The target is the Bacillus competence protein ComK, possibly a single domain of it: MKQCYINEKTLMLVPLSQRNSEVFTLIVNKDQFVIDENKPTDVIKNSMYYHKASKGIEFSSIGILGRNRVPLLCVNHELDIFLFPIPIGFPESDSFIWVSKMHLSSVQTSNSNMSVIYFKESPPFLFPSSNKVVKKVSGINRFIRKLLLCK

The starting design is an 83-residue minibinder: KILAKMPFDGDDPDASKAAKKALKKVKKHADKIEDGELDAKDAKKLLKAVKKVLFKEASKLTANNISVLVTGMANLKLILANN

Predicted structure:
């Protein structure tokens, strides 16, 4: 089985829960969608290794959902490939969507239970979210704007 | 109510019959899925169909169709978790 590594076209990683607590990844690229039989954090780690990333995890000084720090995973600094988690209301243990800093435009609330993820060059994606996420959407957007301004 | 309004490509020639059927069912029942009112038996059947399509055919689906199926899957899983 060939590995599908995160690259400059990757928009996000979506967890796909299986039986027996296994979690696969839907890798959403601009031009294709691929299933990887590893969980999102393992896809990121494998991609960091492939890209020879020397620094795996950074933390933002701006919090999301009342947290002081949000992990920012560097896959390739020179290509500006960074992923960070956005919480979703999935009942699975690995409930974060990991979103590309480079491609993200904004995250908006469409109603009390849904979040919409806008990309620069892709149609939007809708995910269920808790009331906690909805209340913090403005904080998420401030975080995204700071990340996009600060390299 | 967002799921019913989401664009989808129901007549995409690259989508299999199973994918088209799953997409149409998600859109047909969109309000019940989003509101959590779809019957658990129907939700279980539809979830199985949606997961099979995503696992077997994701690379052949348009972004619109993926978004509909992923949104549907998330809400169907929530329905089953609450029952």
């Amino acid at each position: 089985m060939k590995q599908c590594y995160i690259n400059e076209k990757t928009l996000m990683l979506v967890p796909l829960s299986q039986r027996n607590s296994e979690v696969f990844t839907l890798i959403v690229n601009k031009d294709q969608f691929v299933i990887d039989e590893n969980k999102p954090t393992d896809v990121i780690k494998n991609s960091m290794y492939y890209h020879k990333a020397s620094k795996g995890i950074e933390f933002s000084s701006i919090g999301i959902l009342g947290r002081n720090r949000v992990p920012l995973l560097c896959v390739n600094h020179e290509l500006d490939i960074f992923l960070f988690p956005i919480p979703i209301g999935f009942p699975e243990s690995d409930s974060f969507i990991w979103v590309s800093k480079m491609h993200l435009s904004s995250v908006q609330t469409s109603n009390s239970n849904m979040s919409v993820i806008y990309f620069k060059e892709s149609p939007p994606f809708l995910f269920p979210s808790s009331n906690k996420v909805v209340k913090k959407v403005s904080g998420i957007n401030r975080f995204i704007r700071k990340l996009l301004l600060c390299k | 109510k967002i799921l019913a309004k989401m664009p989808f490509d129901g007549d995409d020639p690259d989508a299999s019959k199973a994918a088209k059927k799953a997409l149409k069912k998600v859109k047909k029942h969109a309000d019940k899925i989003e509101d959590g009112e779809l019957d658990a038996k129907d939700a279980k059947k539809l979830l199985k169909a949606v997961k099979k399509v995503l696992f077997k055919e994701a690379s052949k689906l348009t972004a619109n169709n993926i978004s509909v199926l992923v949104t549907g899957m998330a809400n169907l899983k929530l329905i089953l978790a609450n029952n």

The structures and binding effects described here, however plausible, are computed rather than measured.

## Trial 1

The binder substitutions p.Ile2Gln, in a loop, and p.Ser67Met and p.Thr71Ile, in helix 3, are together predicted to be damaging. Neither the starting design nor this variant docks convincingly, so contacts offer no explanation.

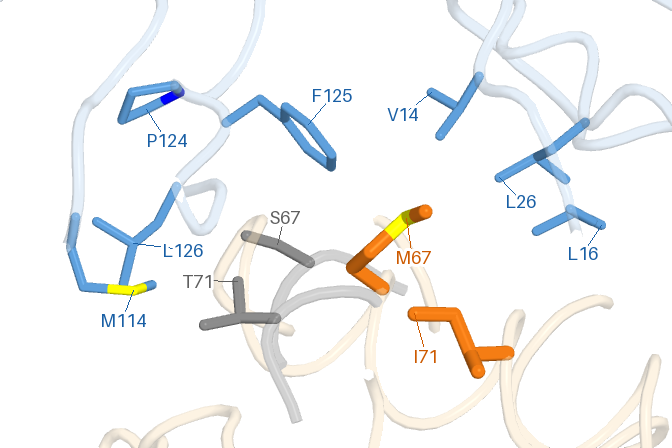
Binder substitutions p.Ser67Met and p.Thr71Ile near target Leu16, Phe125 and Leu126, with old side chains gray, new ones orange and target residues blue. In every panel, a dashed line is a polar contact in that particular model; a bond that most other predictions lack is treated as absent in the text.

## Trial 2

With p.Glu34Asp in helix 1 and p.Ser67Glu in helix 3, the binder is predicted to bind worse than the start. One acidic side chain is shortened and another added, but the binder's placement stays uncertain.

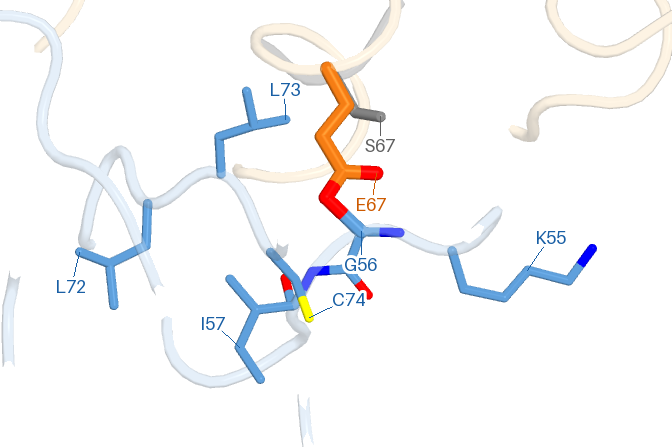
p.Ser67Glu near target Lys55, Ile57 and Leu72, with the old binder overlaid on the new pose.

## Trial 3

Combining p.Ser59Arg in a loop with p.Ser67Met and p.Val70Arg in helix 3 is predicted to be damaging. The variant carries extra positive charge and, like the start, has no dependable interface to interpret.

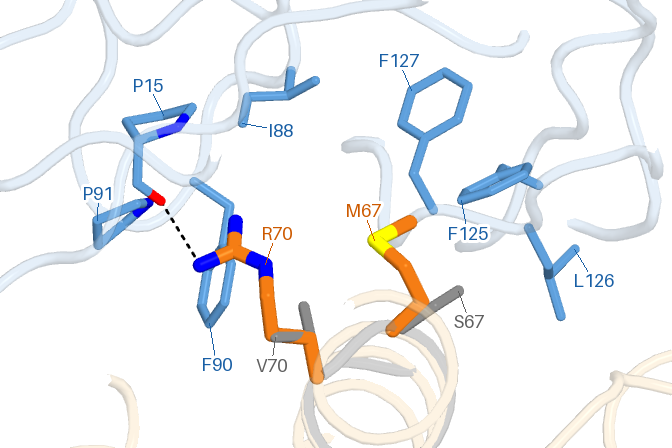
p.Val70Arg and p.Ser67Met near target Phe90, Phe125 and Phe127, with the old binder overlaid on the new pose.

## Trial 4

The helix 3 pair p.Ser67Pro and p.Val70Gln is predicted to bind worse than the start. Proline can disrupt a helix, but with the docking still unresolved, the cause is unknown.

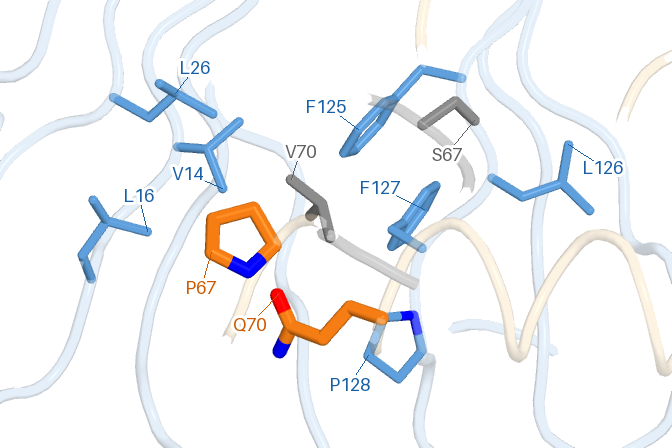
p.Val70Gln and p.Ser67Pro near target Val14, Leu26 and Phe125.

## Trial 5

Together, p.Ala58Pro in a loop and p.Lys77Glu in helix 3 are predicted to be highly advantageous. A well-defined binding mode emerges, with Pro58 against target Phe33 and Glu77 hydrogen-bonded to target Ser17. Proline may stiffen the loop while presenting a nonpolar ring, and glutamate can accept hydrogen bonds where lysine's side chain only donates them. Their contributions cannot be separated, and both enter the best design so far.

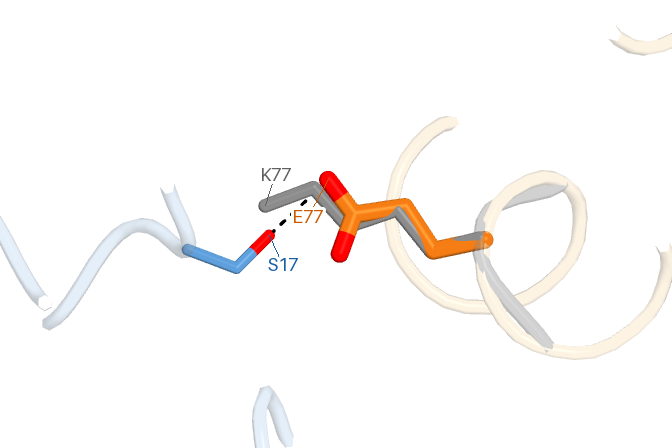
p.Lys77Glu beside target Ser17, with the old binder overlaid on the new pose.

## Trial 6

A variant with p.Lys51Leu and p.Leu54Lys in helix 2 and p.Thr71Val in helix 3 is predicted to bind far worse. Beforehand, Lys51 grazes target Ser17, Leu54 grazes target Ile35, and Thr71 has no consistent partner. Afterward, the docking is unreliable. Putting polar groups in place of nonpolar ones, and the reverse, may mismatch these surfaces.

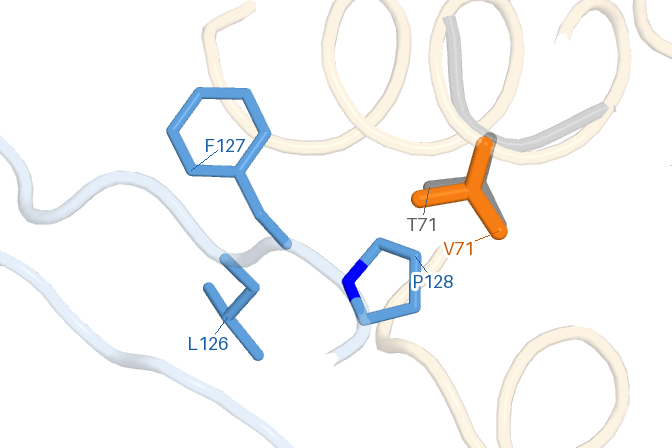
p.Thr71Val near target Leu126, Phe127 and Pro128, with the variant overlaid on the earlier pose.

## Trial 7

Introducing p.Lys51Glu in helix 2 with p.Thr71Ile and p.Glu77Asp in helix 3 is predicted to be severely damaging. The defined binding mode disappears. Both Lys51 and Glu77 previously meet target Ser17, so reversing one's charge and shortening the other may undo this polar attachment, although losing the Thr71 hydroxyl could also matter.

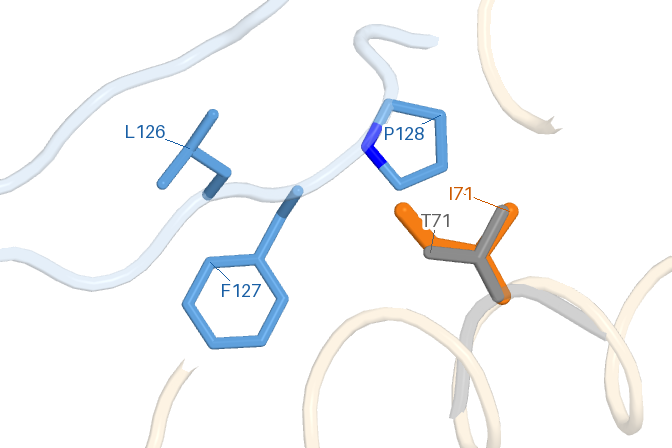
p.Thr71Ile near target Leu126, Phe127 and Pro128, with the variant overlaid on the earlier pose.

## Trial 8

The binder is predicted to bind worse with p.Ile2Leu in a loop and p.Val70Leu and p.Glu77Asp in helix 3. Positions 2 and 70, previously without stable partners, gain them: Leu2 touches target Ser110 and Leu126, and Leu70 touches target Leu26 and Phe125. Asp77, however, rests against target Phe90 and lacks glutamate's hydrogen bond to target Ser17. That loss may outweigh the added packing.

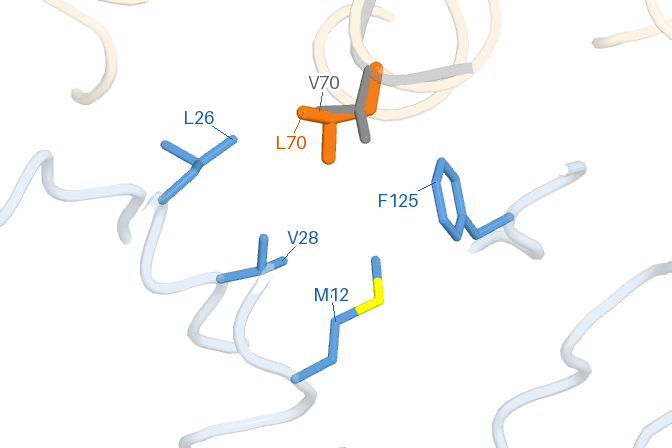
p.Val70Leu among target Met12, Leu26, Val28 and Phe125, with the old binder overlaid on the new pose.

## Trial 9

Pairing p.Ile2Tyr in a loop with p.Ser67Arg in helix 3 is predicted to be very damaging. Originally, Ile2 makes no lasting contact and Ser67 just brushes target Phe125, whereas the variant cannot be placed reliably. A long, charged arginine may fit poorly beside that aromatic ring, but the tyrosine could share responsibility.

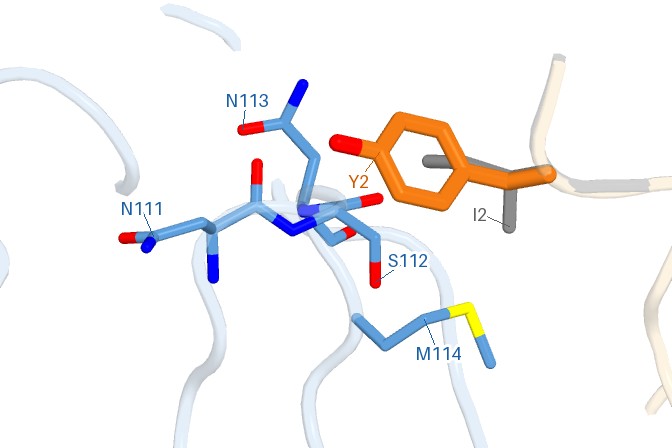
p.Ile2Tyr near target Asn111, Ser112 and Met114, with the variant overlaid on the earlier pose.

## Trial 10

Three helix 3 substitutions, p.Ala63Ser, p.Ala74Leu and p.Leu78Asp, are jointly predicted to be advantageous. Ser63 keeps alanine's contact with target Pro123. Where Ala74 reaches only target Phe90, Leu74 also reaches target Val14 and Phe127, plausibly filling a hydrophobic patch better. Asp78 meets target Phe90 and Pro128, whereas Leu78 has no regular partner.

Elsewhere, binder Val70 gains target Val14, and binder Phe55 loses target Leu16. All three substitutions join the best design so far.

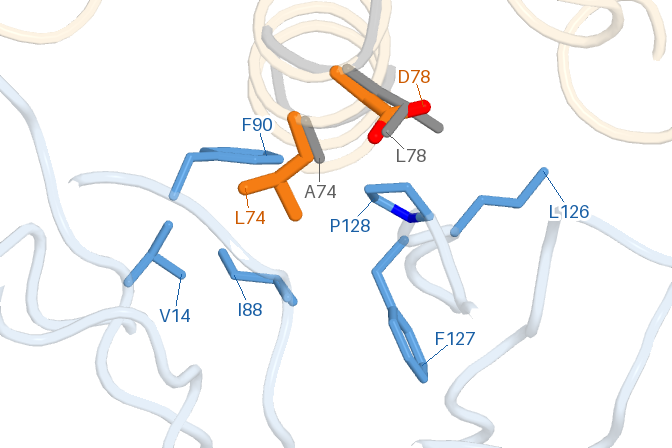
p.Ala74Leu and p.Leu78Asp near target Val14, Phe90, Phe127 and Pro128, with the old binder overlaid on the new pose.

## Trial 11

With p.Met6Phe in a loop and p.Glu34Arg in helix 1, the design is predicted to bind worse. Phe6 presses against target Pro124 and Leu126, which methionine only skims, while position 34 switches from target Leu126 to Met114. Binder Leu54 and Ile66 gain contacts, but Val70 loses target Val14. These mixed changes do not clearly explain the decline.

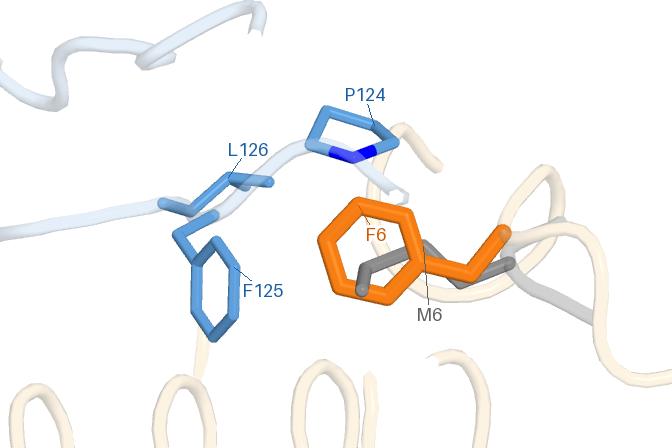
p.Met6Phe beside target Pro124, Phe125 and Leu126.

## Trial 12

The set p.Leu61Ile, in a loop, and p.Thr71Ile and p.Met73Ile, in helix 3, is predicted to be strongly damaging. Ile61 sits more firmly against target Phe33, and position 73 keeps target Leu16. Thr71, by now hydrogen-bonded to the backbone of target Leu126, gives way to an isoleucine that touches target Phe125 and Leu126 without that bond. Binder Ser63 also loses target Pro123. Covering a backbone polar group without satisfying it could explain the penalty.

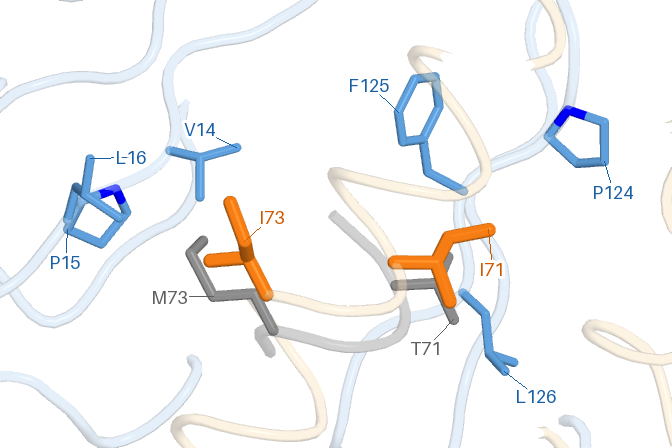
p.Thr71Ile and p.Met73Ile near target Leu16, Phe125 and Leu126.

## Trial 13

The combination of p.Phe55Leu in helix 2 and p.Leu74Val in helix 3 is predicted to bind better. Position 55 trades target Phe24 for Leu16 while keeping Ile35. Position 74 trades target Val14 for Pro128 while keeping Phe90 and Phe127.

The smaller side chains may let the helices settle more snugly: binder Leu54 gains target Phe33, Ile66 gains target Gln32, and Asn75 forms a hydrogen bond to the target's Leu126 backbone. Both substitutions are kept in the best design so far.

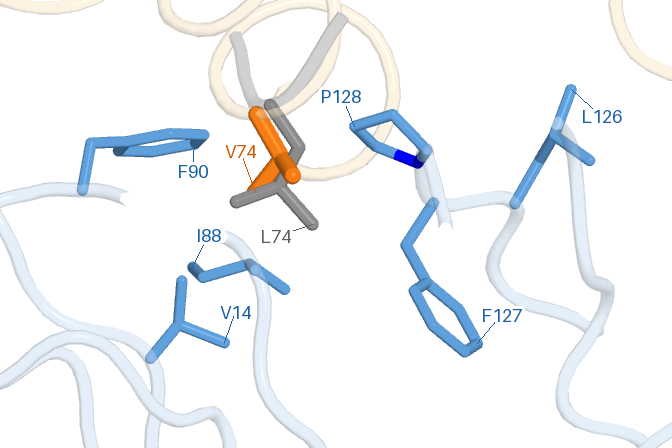
p.Leu74Val among target Val14, Phe90, Phe127 and Pro128.

## Trial 14

In helix 3, p.Ile66Phe with p.Val74Leu is predicted to be tolerated, leaving binding about unchanged. Phe66 keeps target Phe33 and exchanges target Gln32 for Leu26, Val28 and Phe125, while Leu74 returns from target Pro128 to Val14. Binder Leu54 and Leu61 lose target Phe33, and Val70 loses target Val14, so gains and losses may cancel. Neither substitution is retained.

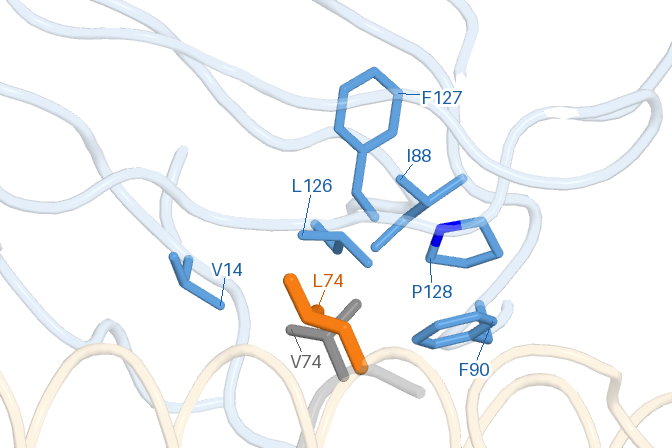
p.Val74Leu among target Val14, Phe90, Phe127 and Pro128.

## Trial 15

When p.Ile66Phe comes with p.Met73Lys, also in helix 3, the binder is predicted to bind much worse. Ile66 originally touches target Gln32 and Phe33, and Met73 lies against target Leu16, but the variant has no dependable binding mode. Since Phe66 is accommodated alongside Leu74, suspicion falls on Lys73, which brings charge to a hydrophobic contact.

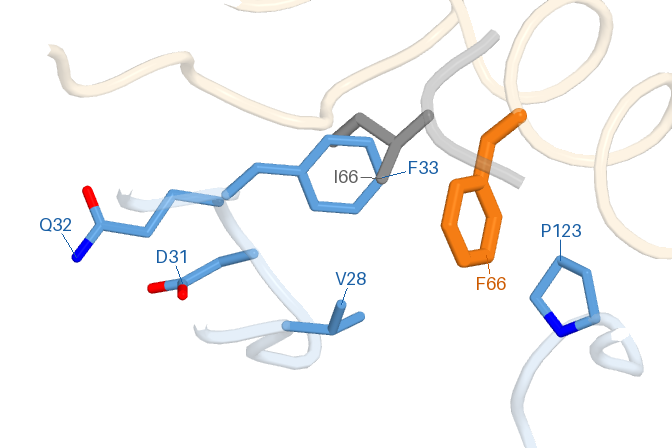
p.Ile66Phe near target Val28, Gln32 and Phe33.

## Trial 16

Making p.Leu55Phe in helix 2 and p.Ser63Thr in helix 3 is predicted to be damaging. Phe55 keeps target Leu16 and Ile35 and adds Gln18 and Phe24. Thr63 keeps target Pro123 and adds a hydrogen bond to the target's Lys30 backbone. Binder Ile66 loses target Gln32. The extra bulk may disturb the fit, though the contacts alone do not account for the result.

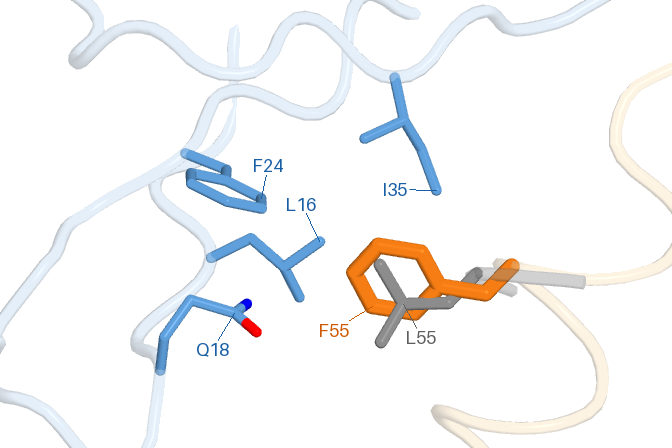
p.Leu55Phe among target Leu16, Gln18, Phe24 and Ile35.

## What the target favors

The best design overall comes from trial 13 and is predicted to bind far better than the start. It carries p.Phe55Leu, p.Ala58Pro, p.Ala63Ser, p.Ala74Val, p.Lys77Glu and p.Leu78Asp.

Final sequence: KILAKMPFDGDDPDASKAAKKALKKVKKHADKIEDGELDAKDAKKLLKAVKKVLLKEPSKLTSNNISVLVTGMVNLEDILANN

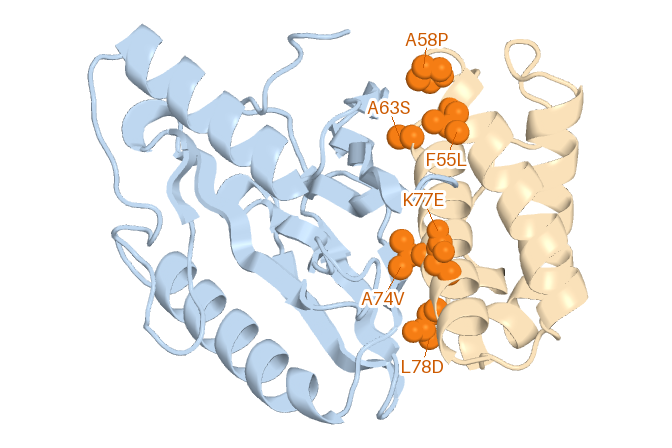
The final complex, with the target pale blue, the binder pale orange and side chains that differ from the start as orange spheres.

The predictions favor moderately sized hydrophobic side chains against ComK's strands, although every trial changes several positions at once. Binder Leu54, Pro58, Leu61 and Ile66 surround target Phe33, while Leu55 and Met73 cover target Leu16. Binder Val70 meets target Val14, Leu26 and Phe125, and valine or leucine at 74 suits target Phe90 and Phe127.

The favored polar side chains are Lys51 and Glu77, hydrogen-bonded to target Ser17, and Ser67, Thr71 and Asn75, bonded to the target backbone at Pro124 or Leu126. Binder Ser63 and Asp78 flank this stretch, against target Pro123 and Pro128.

The predictions argue against replacing Lys51 or Ser67, shortening Glu77, removing the Thr71 hydroxyl, or placing lysine at 54 or 73. Added bulk that merely touches more of the target brings no reliable predicted gain.